How can one small protein cover greasy side chains while satisfying the charged and polar groups right beside them? That was the problem at this site on a C40 family peptidase from Bacteroidota, where methionine, valine and proline lay among arginine, glutamate and glutamine. The binder was a nanobody, numbered here sequentially along its chain. All structures and binding effects were computational estimates that only experiments could confirm.

The target sequence: MLNHRLLTFLESWYGTRYRYGGIDSTGIDCSAFVQSFLVTLYGVMLPRTSQEQFTQCRKIKKSALQEGDLVFFRTQRKKAVSHVGVYLRNNKFAHASTSSGVMISDLDESYYSARFAGAGRYRMENESSR

The starting nanobody: QVKLEESGGGLVQAGGSLRLSCAASGRTSSINMMGWFRQTPGKERELVAAIWWSGGIAHYADSVKGRFTISRDNAKSTVYLQMNSLKPEDTAVYYCAATLYGYSGLYWGPGTQVTVSS

Co-folded model of the target and the binder:
Amino acid sequence: MLNHRLLTFLESWYGTRYRYGGIDSTGIDCSAFVQSFLVTLYGVMLPRTSQEQFTQCRKIKKSALQEGDLVFFRTQRKKAVSHVGVYLRNNKFAHASTSSGVMISDLDESYYSARFAGAGRYRMENESSR
Amino acid sequence: QVKLEESGGGLVQAGGSLRLSCAASGRTSSINMMGWFRQTPGKERELVAAIWWSGGIAHYADSVKGRFTISRDNAKSTVYLQMNSLKPEDTAVYYCAATLYGYSGLYWGPGTQVTVSS
């Protein structure tokens, strides 16, 4: 089960509707939700867009995903990354969905599995890197 | 790209207050989020507070909630940290940080020392 701080954060955002360029509870986009998630729970400030978040992260294998890692998708016809979420556990990730707002989805669902573009980490495993 | 310059640090008695400022120059129209971090010798730099440049929603570390307030003045491209009820454990170098739309990574200022004496 997820820890209490994480559950409280998710409960406060769950169902918040999607708005392109949105940054708050009246509407939030995918990369801003991830910015809010990481700054609130891990004290990490991320770049603004999903493509920037993908470009600058330390790339990791899907099999090495841990809580707080980022999962990236190509949800448009372009090859560029266009969607991002935060991995939780058991193939679940939290994200601001364009159709349903902030929700938890499964990496093994055919839609997300087919569109998976990569995984990345911003959380430092090494305490001396600051 | 931006340059960040902190000011307002210094020596203060426990229970006292200080106000830090961080002025941004350069491509300030692209600022997405600004924040304050602090670091004590031998420890990792930790987030103190962050603020969304648009809308002004703030985030705080648990250790400073209720005592510190982050704010910004978009016209002056400046972020502030009002630090009240200061404790000796707040002693640290305080760094301003920013993220920019269209640019990767964090931009950092050189830091300003805050020392709280008992």

In the starting model, the binder's M33, F37, T99 and L106 gathered around target M45. CDR2 reached target I23, D24 and the helix bearing Q35 to T40, while the CDR3 backbone hydrogen-bonded to target E52. Framework D62 formed a salt bridge with target R5. Every mutation was in the nanobody, and each variant was compared with the incumbent, the best design so far.

We began with G35K+W52Y+G105R. G35 in CDR1 grazed target M45, W52 in CDR2 lay against target I23, A32, Q35 and S36, and G105 in CDR3 skimmed target P47 and Q56. The result was a large predicted loss, with no reliable binding geometry. A lysine near methionine or a smaller aromatic ring could have been costly, but the mutations were not separated.

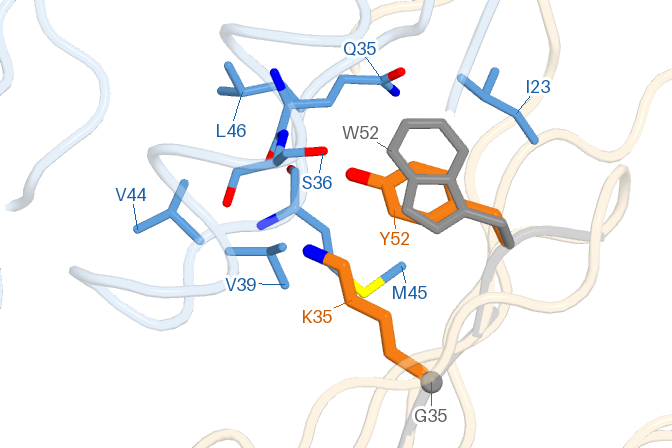
W52Y and G35K laid onto the earlier design's pose near target I23, Q35, S36 and M45, with old side chains gray, new ones orange and target residues blue. These views use one predicted model apiece and draw its polar contacts as dashes; only those that persist from model to model count as bonds in the text.

S54A removed a hydroxyl from a CDR2 serine that only brushed target I23. This was computed to be unfavorable, and the binder's placement became uncertain. So faint a contact did not explain the result.

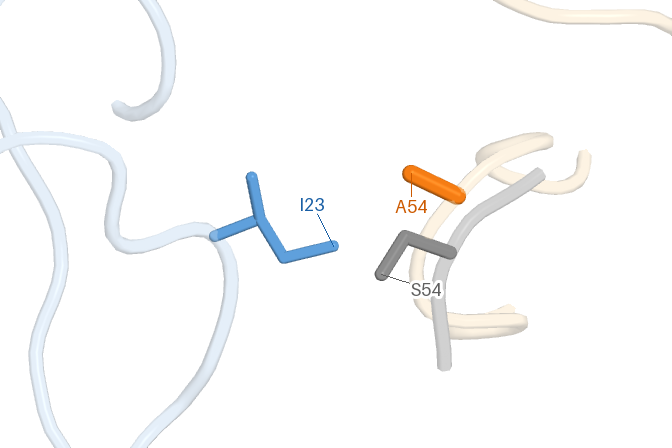
S54A beside target I23.

N32G deleted a CDR1 side chain that hydrogen-bonded to target Q35 and rested against target R48. It was predicted to diminish binding sharply, and no dependable complex emerged. Glycine could replace neither interaction and probably also loosened the loop.

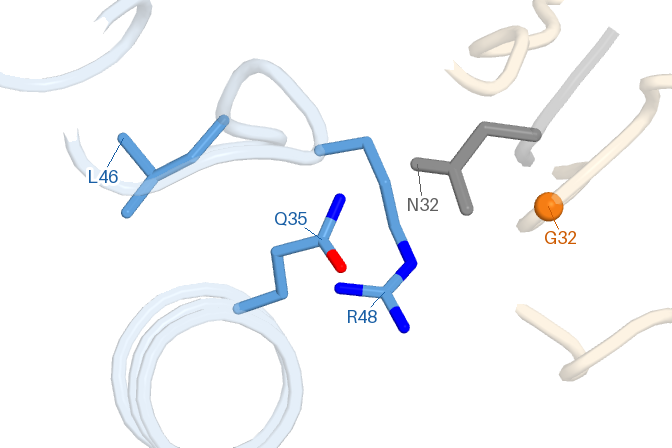
N32G with target Q35, L46 and R48.

L106T altered the CDR3 leucine that leaned on target M45. The predicted effect was negative, leaving the docking in doubt. Threonine, shorter and more polar, presumably covered the methionine less well.

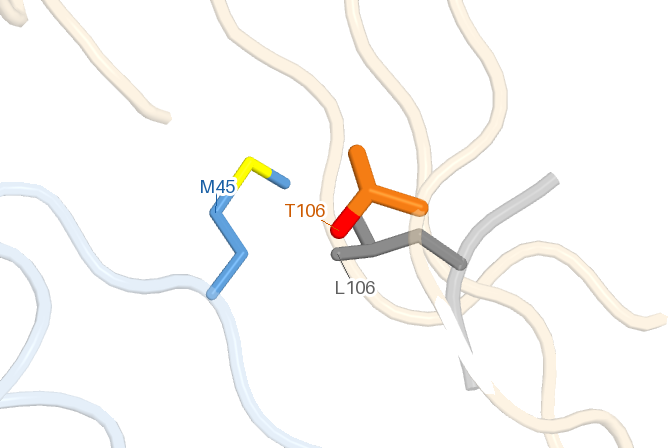
L106T next to target M45.

G102N put a side chain on a CDR3 glycine whose backbone hydrogen-bonded to target E52. The variant was inferior by the score. N102 made no lasting contact, and binder Y103 lost its own backbone bond to E52, although binder S54 and Y101 settled against target I23 and binder S104 against E52. The loop may have needed glycine's freedom to present its backbone to the carboxylate.

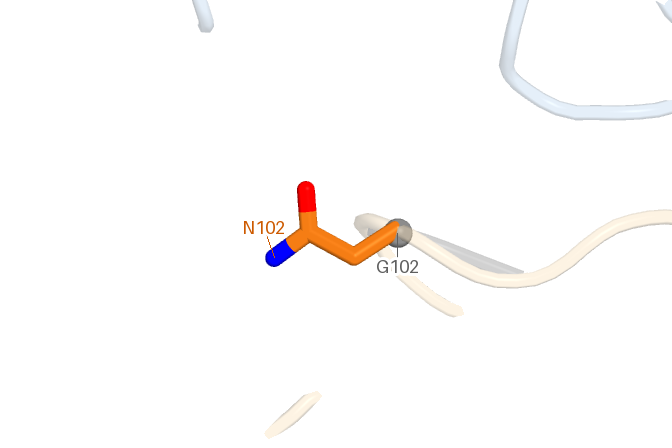
G102N, with the old binder laid onto the new pose and no target residue close enough to draw.

Y101K+S104I+L106E changed three CDR3 residues. Y101 lay along target R48 and T49, S104 lightly met target E52 and Q56, and L106 covered M45. The combination was computed to be strongly unfavorable and gave no trustworthy pose. Lysine beside an arginine and glutamate against a methionine were both plausible liabilities, though neither was isolated.

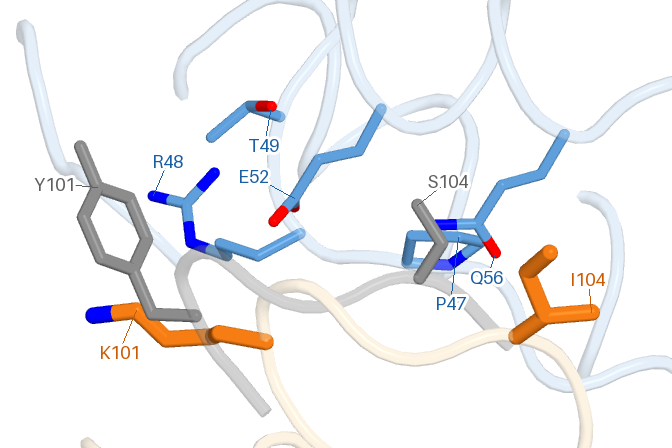
Y101K and S104I with target P47, R48, T49, E52 and Q56.

In I57L+T99S+S104L, the original I57 in CDR2 contacted target D24, T99 in CDR3 contacted target M45, and S104 sat at the edge of E52 and Q56. This variant was far inferior by the score, and its orientation was unresolved. Losing threonine's methyl group or putting leucine in polar surroundings might have contributed.

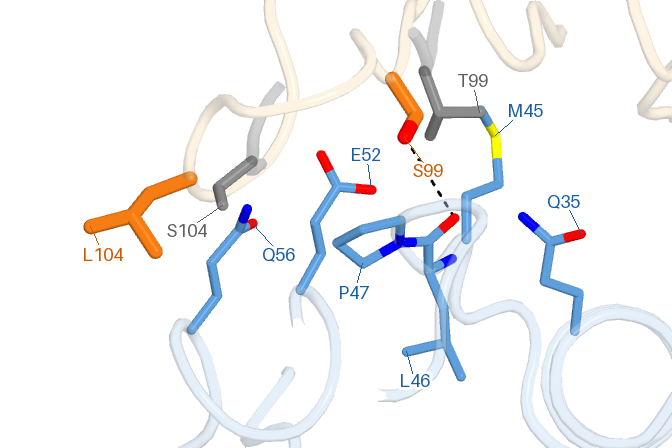
S104L and T99S among target M45, L46, P47, E52 and Q56.

S104Y then changed that serine, with its glancing approach to target E52 and Q56, on its own. It brought a predicted loss and no convincing complex. Taken with the isoleucine and leucine combinations, it suggested that there was little room for bulk here.

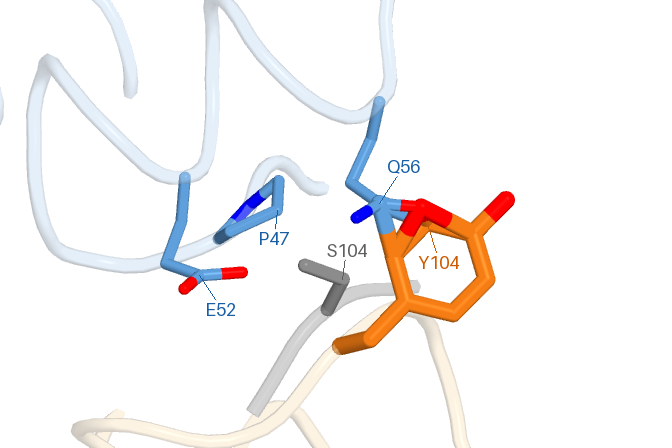
S104Y near target P47, E52 and Q56.

G105Q replaced the neighboring glycine, which skimmed target P47 and Q56. It was predicted to boost binding, and the variant became the incumbent. Q105 itself only brushed Q56, so direct contact hardly explained the gain. In the new model, however, binder S104 sat closely against E52 and Q56 and made a backbone hydrogen bond with Q56. Glutamine may have helped by settling the loop.

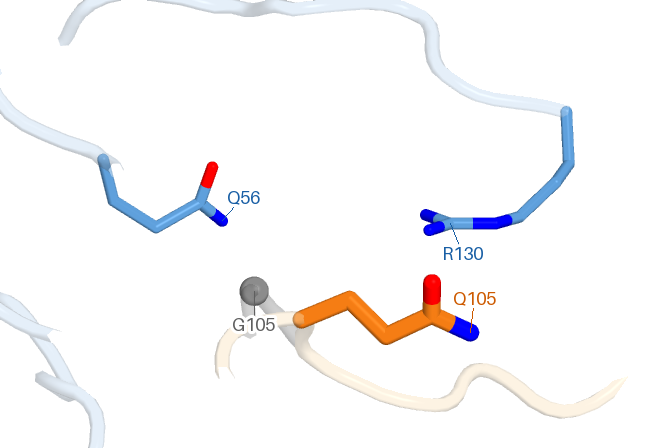
G105Q with target Q56 and R130.

With Q105 in place, L106Y exchanged the leucine on target M45 for an aromatic residue. The predicted effect was strongly negative, and the binder could not be placed with confidence. The rigid ring may have fitted the methionine less well than leucine did.

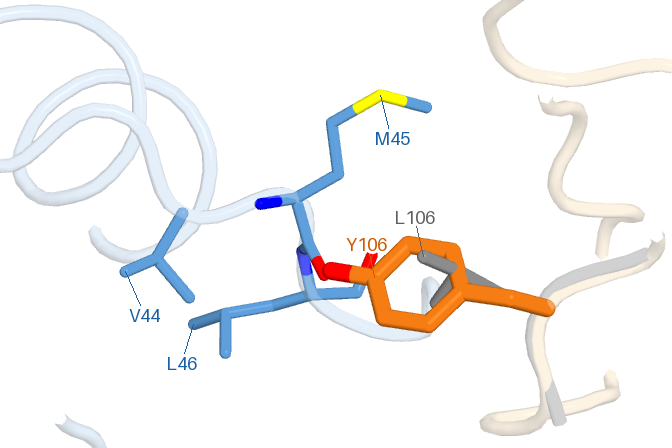
L106Y laid onto the earlier design's pose, with target V44, M45 and L46.

T99L+Y103D+Q105D came next. T99 now only grazed target M45 and L46, Y103 bonded to target E52 through its backbone, and Q105 brushed target Q56. A large predicted loss followed, without a credible pose. New carboxylates near E52 could have been repelled, but their effect could not be separated from the leucine's.

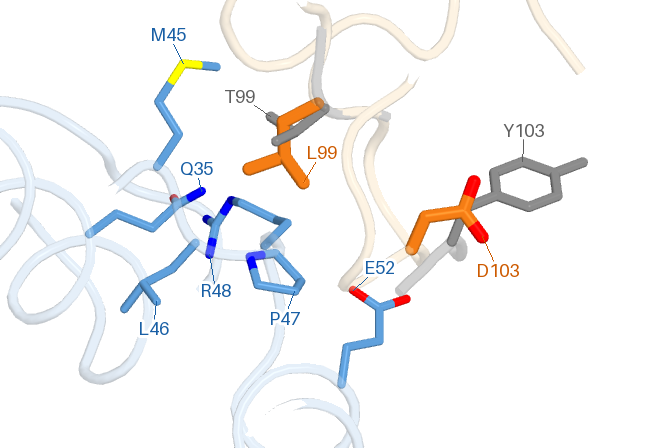
T99L and Y103D laid onto the earlier design's pose, near target M45, L46, P47 and E52.

A97V+Y103I+S104D also lay within CDR3. A97 was in faint contact with target M45, Y103 made its backbone bond to E52, and S104 nestled against E52 and Q56, with a backbone bond to the latter. The set was predicted to diminish binding greatly, and no arrangement was reliable. Aspartate beside the target's glutamate was again a suspect, as was crowding by the branched residues.

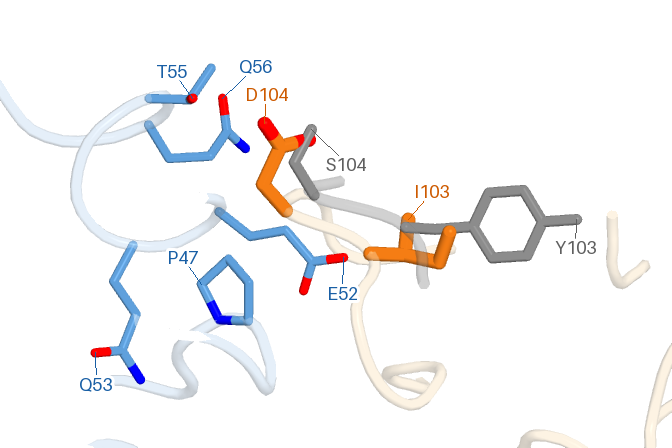
S104D and Y103I laid onto the earlier design's pose, near target P47, E52 and Q56.

G102D returned to the glycine whose backbone bonded to target E52. It was computed to be unfavorable. D102 held no persistent contact, while binder S104 gained contact with target P47 and a hydrogen bond to Q56. Since neutral asparagine had fared similarly, the loss of glycine seemed a likelier common cause than charge.

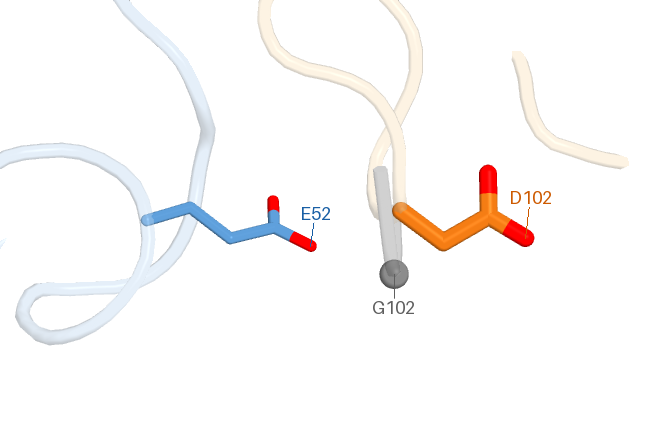
G102D beside target E52.

G35E introduced an acid at the binder glycine that grazed target M45. The variant was much inferior by the score and had no well-defined pose. As with the earlier lysine, a long, charged side chain was probably hard to accommodate beside that hydrophobic group.

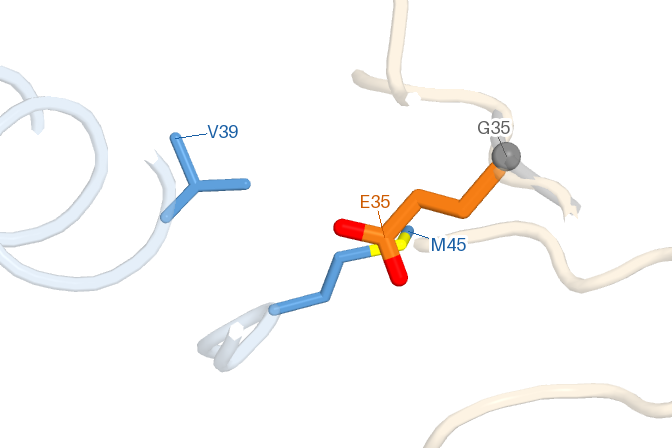
G35E laid onto the earlier design's pose, with target V39 and M45.

I57R+T99I+Y103H spanned CDR2 and CDR3. In the incumbent, I57 had only marginal contact with target D24, as did T99 with target M45 and L46, while Y103 made its backbone bond to E52. This was a large predicted gain, and all three mutations were carried forward. R57 lay against target W13 and hydrogen-bonded to target S36 and the backbone of I23. I99 fitted against target M45, L46 and P47, and H103 kept the backbone bond to E52.

Arginine's reach and hydrogen-bond donors seemed suited to its mixed aromatic and polar surroundings. Isoleucine kept threonine's branching near the backbone while adding nonpolar surface, a pairing that the serine and leucine tried there had lacked. No mutation was tested alone, however, so the credit belonged to the set.

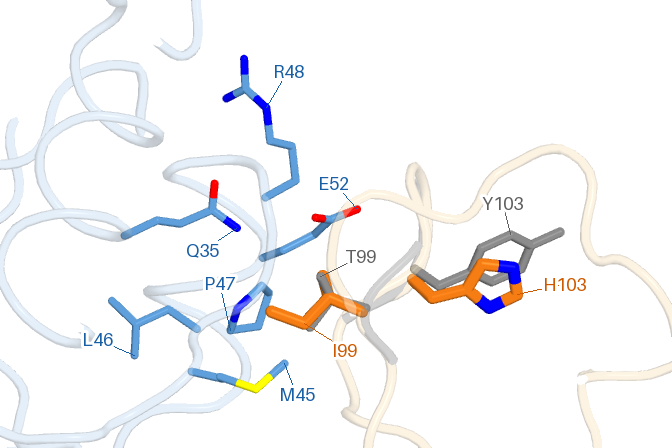
T99I and Y103H with target M45, L46, P47, R48 and E52.

H59V replaced a CDR2 histidine that touched target V39 and T40 and hydrogen-bonded to the V39 backbone. The predicted effect was positive, making this the new incumbent. V59 retained only the contact with V39. A compact nonpolar match may have been worth more than a hydrogen bond for which water could compete.

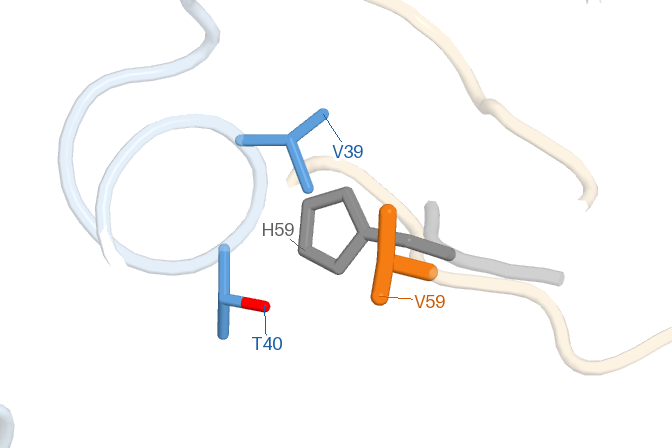
H59V with target V39 and T40.

L106Y was then tried in this background, where the leucine still rested on target M45. It was predicted to diminish binding. This time a pose was defined, with Y106 touching M45 and hydrogen-bonding to its backbone. Binder W52 gained contacts with target I23 and Q35, including a hydrogen bond to Q35. But binder N32 lost its bond to Q35, A97 its contact with M45, and H103 its backbone bond to E52. The larger ring apparently shifted the interface at a net cost, and leucine stayed.

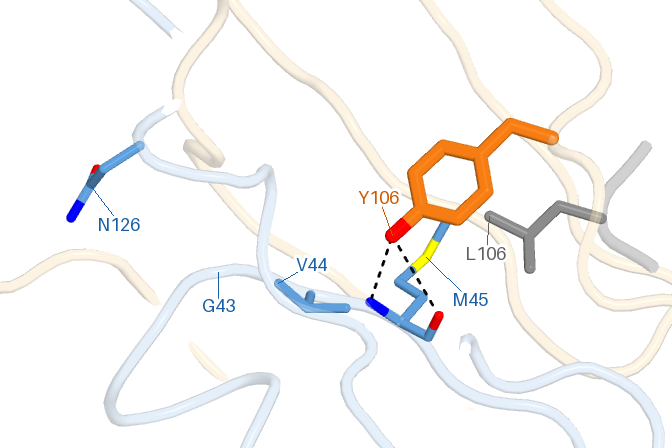
L106Y with target G43, V44, M45 and N126.

The best design overall was therefore I57R+H59V+T99I+Y103H+G105Q. It was far superior to the start by the score, and its interface was modelled with confidence.

The final sequence: QVKLEESGGGLVQAGGSLRLSCAASGRTSSINMMGWFRQTPGKERELVAAIWWSGGRAVYADSVKGRFTISRDNAKSTVYLQMNSLKPEDTAVYYCAAILYGHSQLYWGPGTQVTVSS

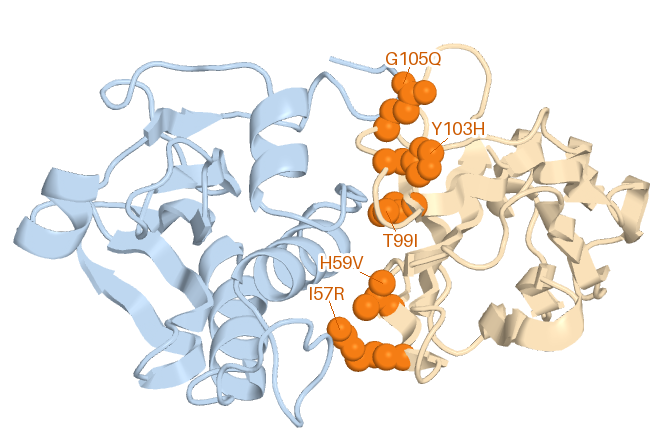
The whole final complex, with the target pale blue, the binder pale orange and side chains that differ from the start as orange spheres.

What did this target want from a binder? The predictions favored a hydrophobic enclosure for target M45, built from binder M33, F37, A97, I99 and L106, with leucine preferred to threonine or tyrosine at 106. Target V39 was covered by binder M33, L47, W52 and the small, nonpolar V59. Around that core, they favored well-placed polar partners: binder N32 for target Q35, R57 for S36 and the I23 backbone, and D62 for R5, with binder Y101 lying along target R48.

Near target E52 and Q56, loop shape seemed to matter most. The favored binder had glycine at 102, a backbone bond from 103, a small serine at 104 and glutamine at 105. The predictions argued against removing the N32 side chain or the S54 hydroxyl, putting charge beside target M45, adding bulk at binder 102 or 104, and, less certainly, placing acids near target E52. An added hydrogen bond did not guarantee a predicted gain when established contacts were lost along the way.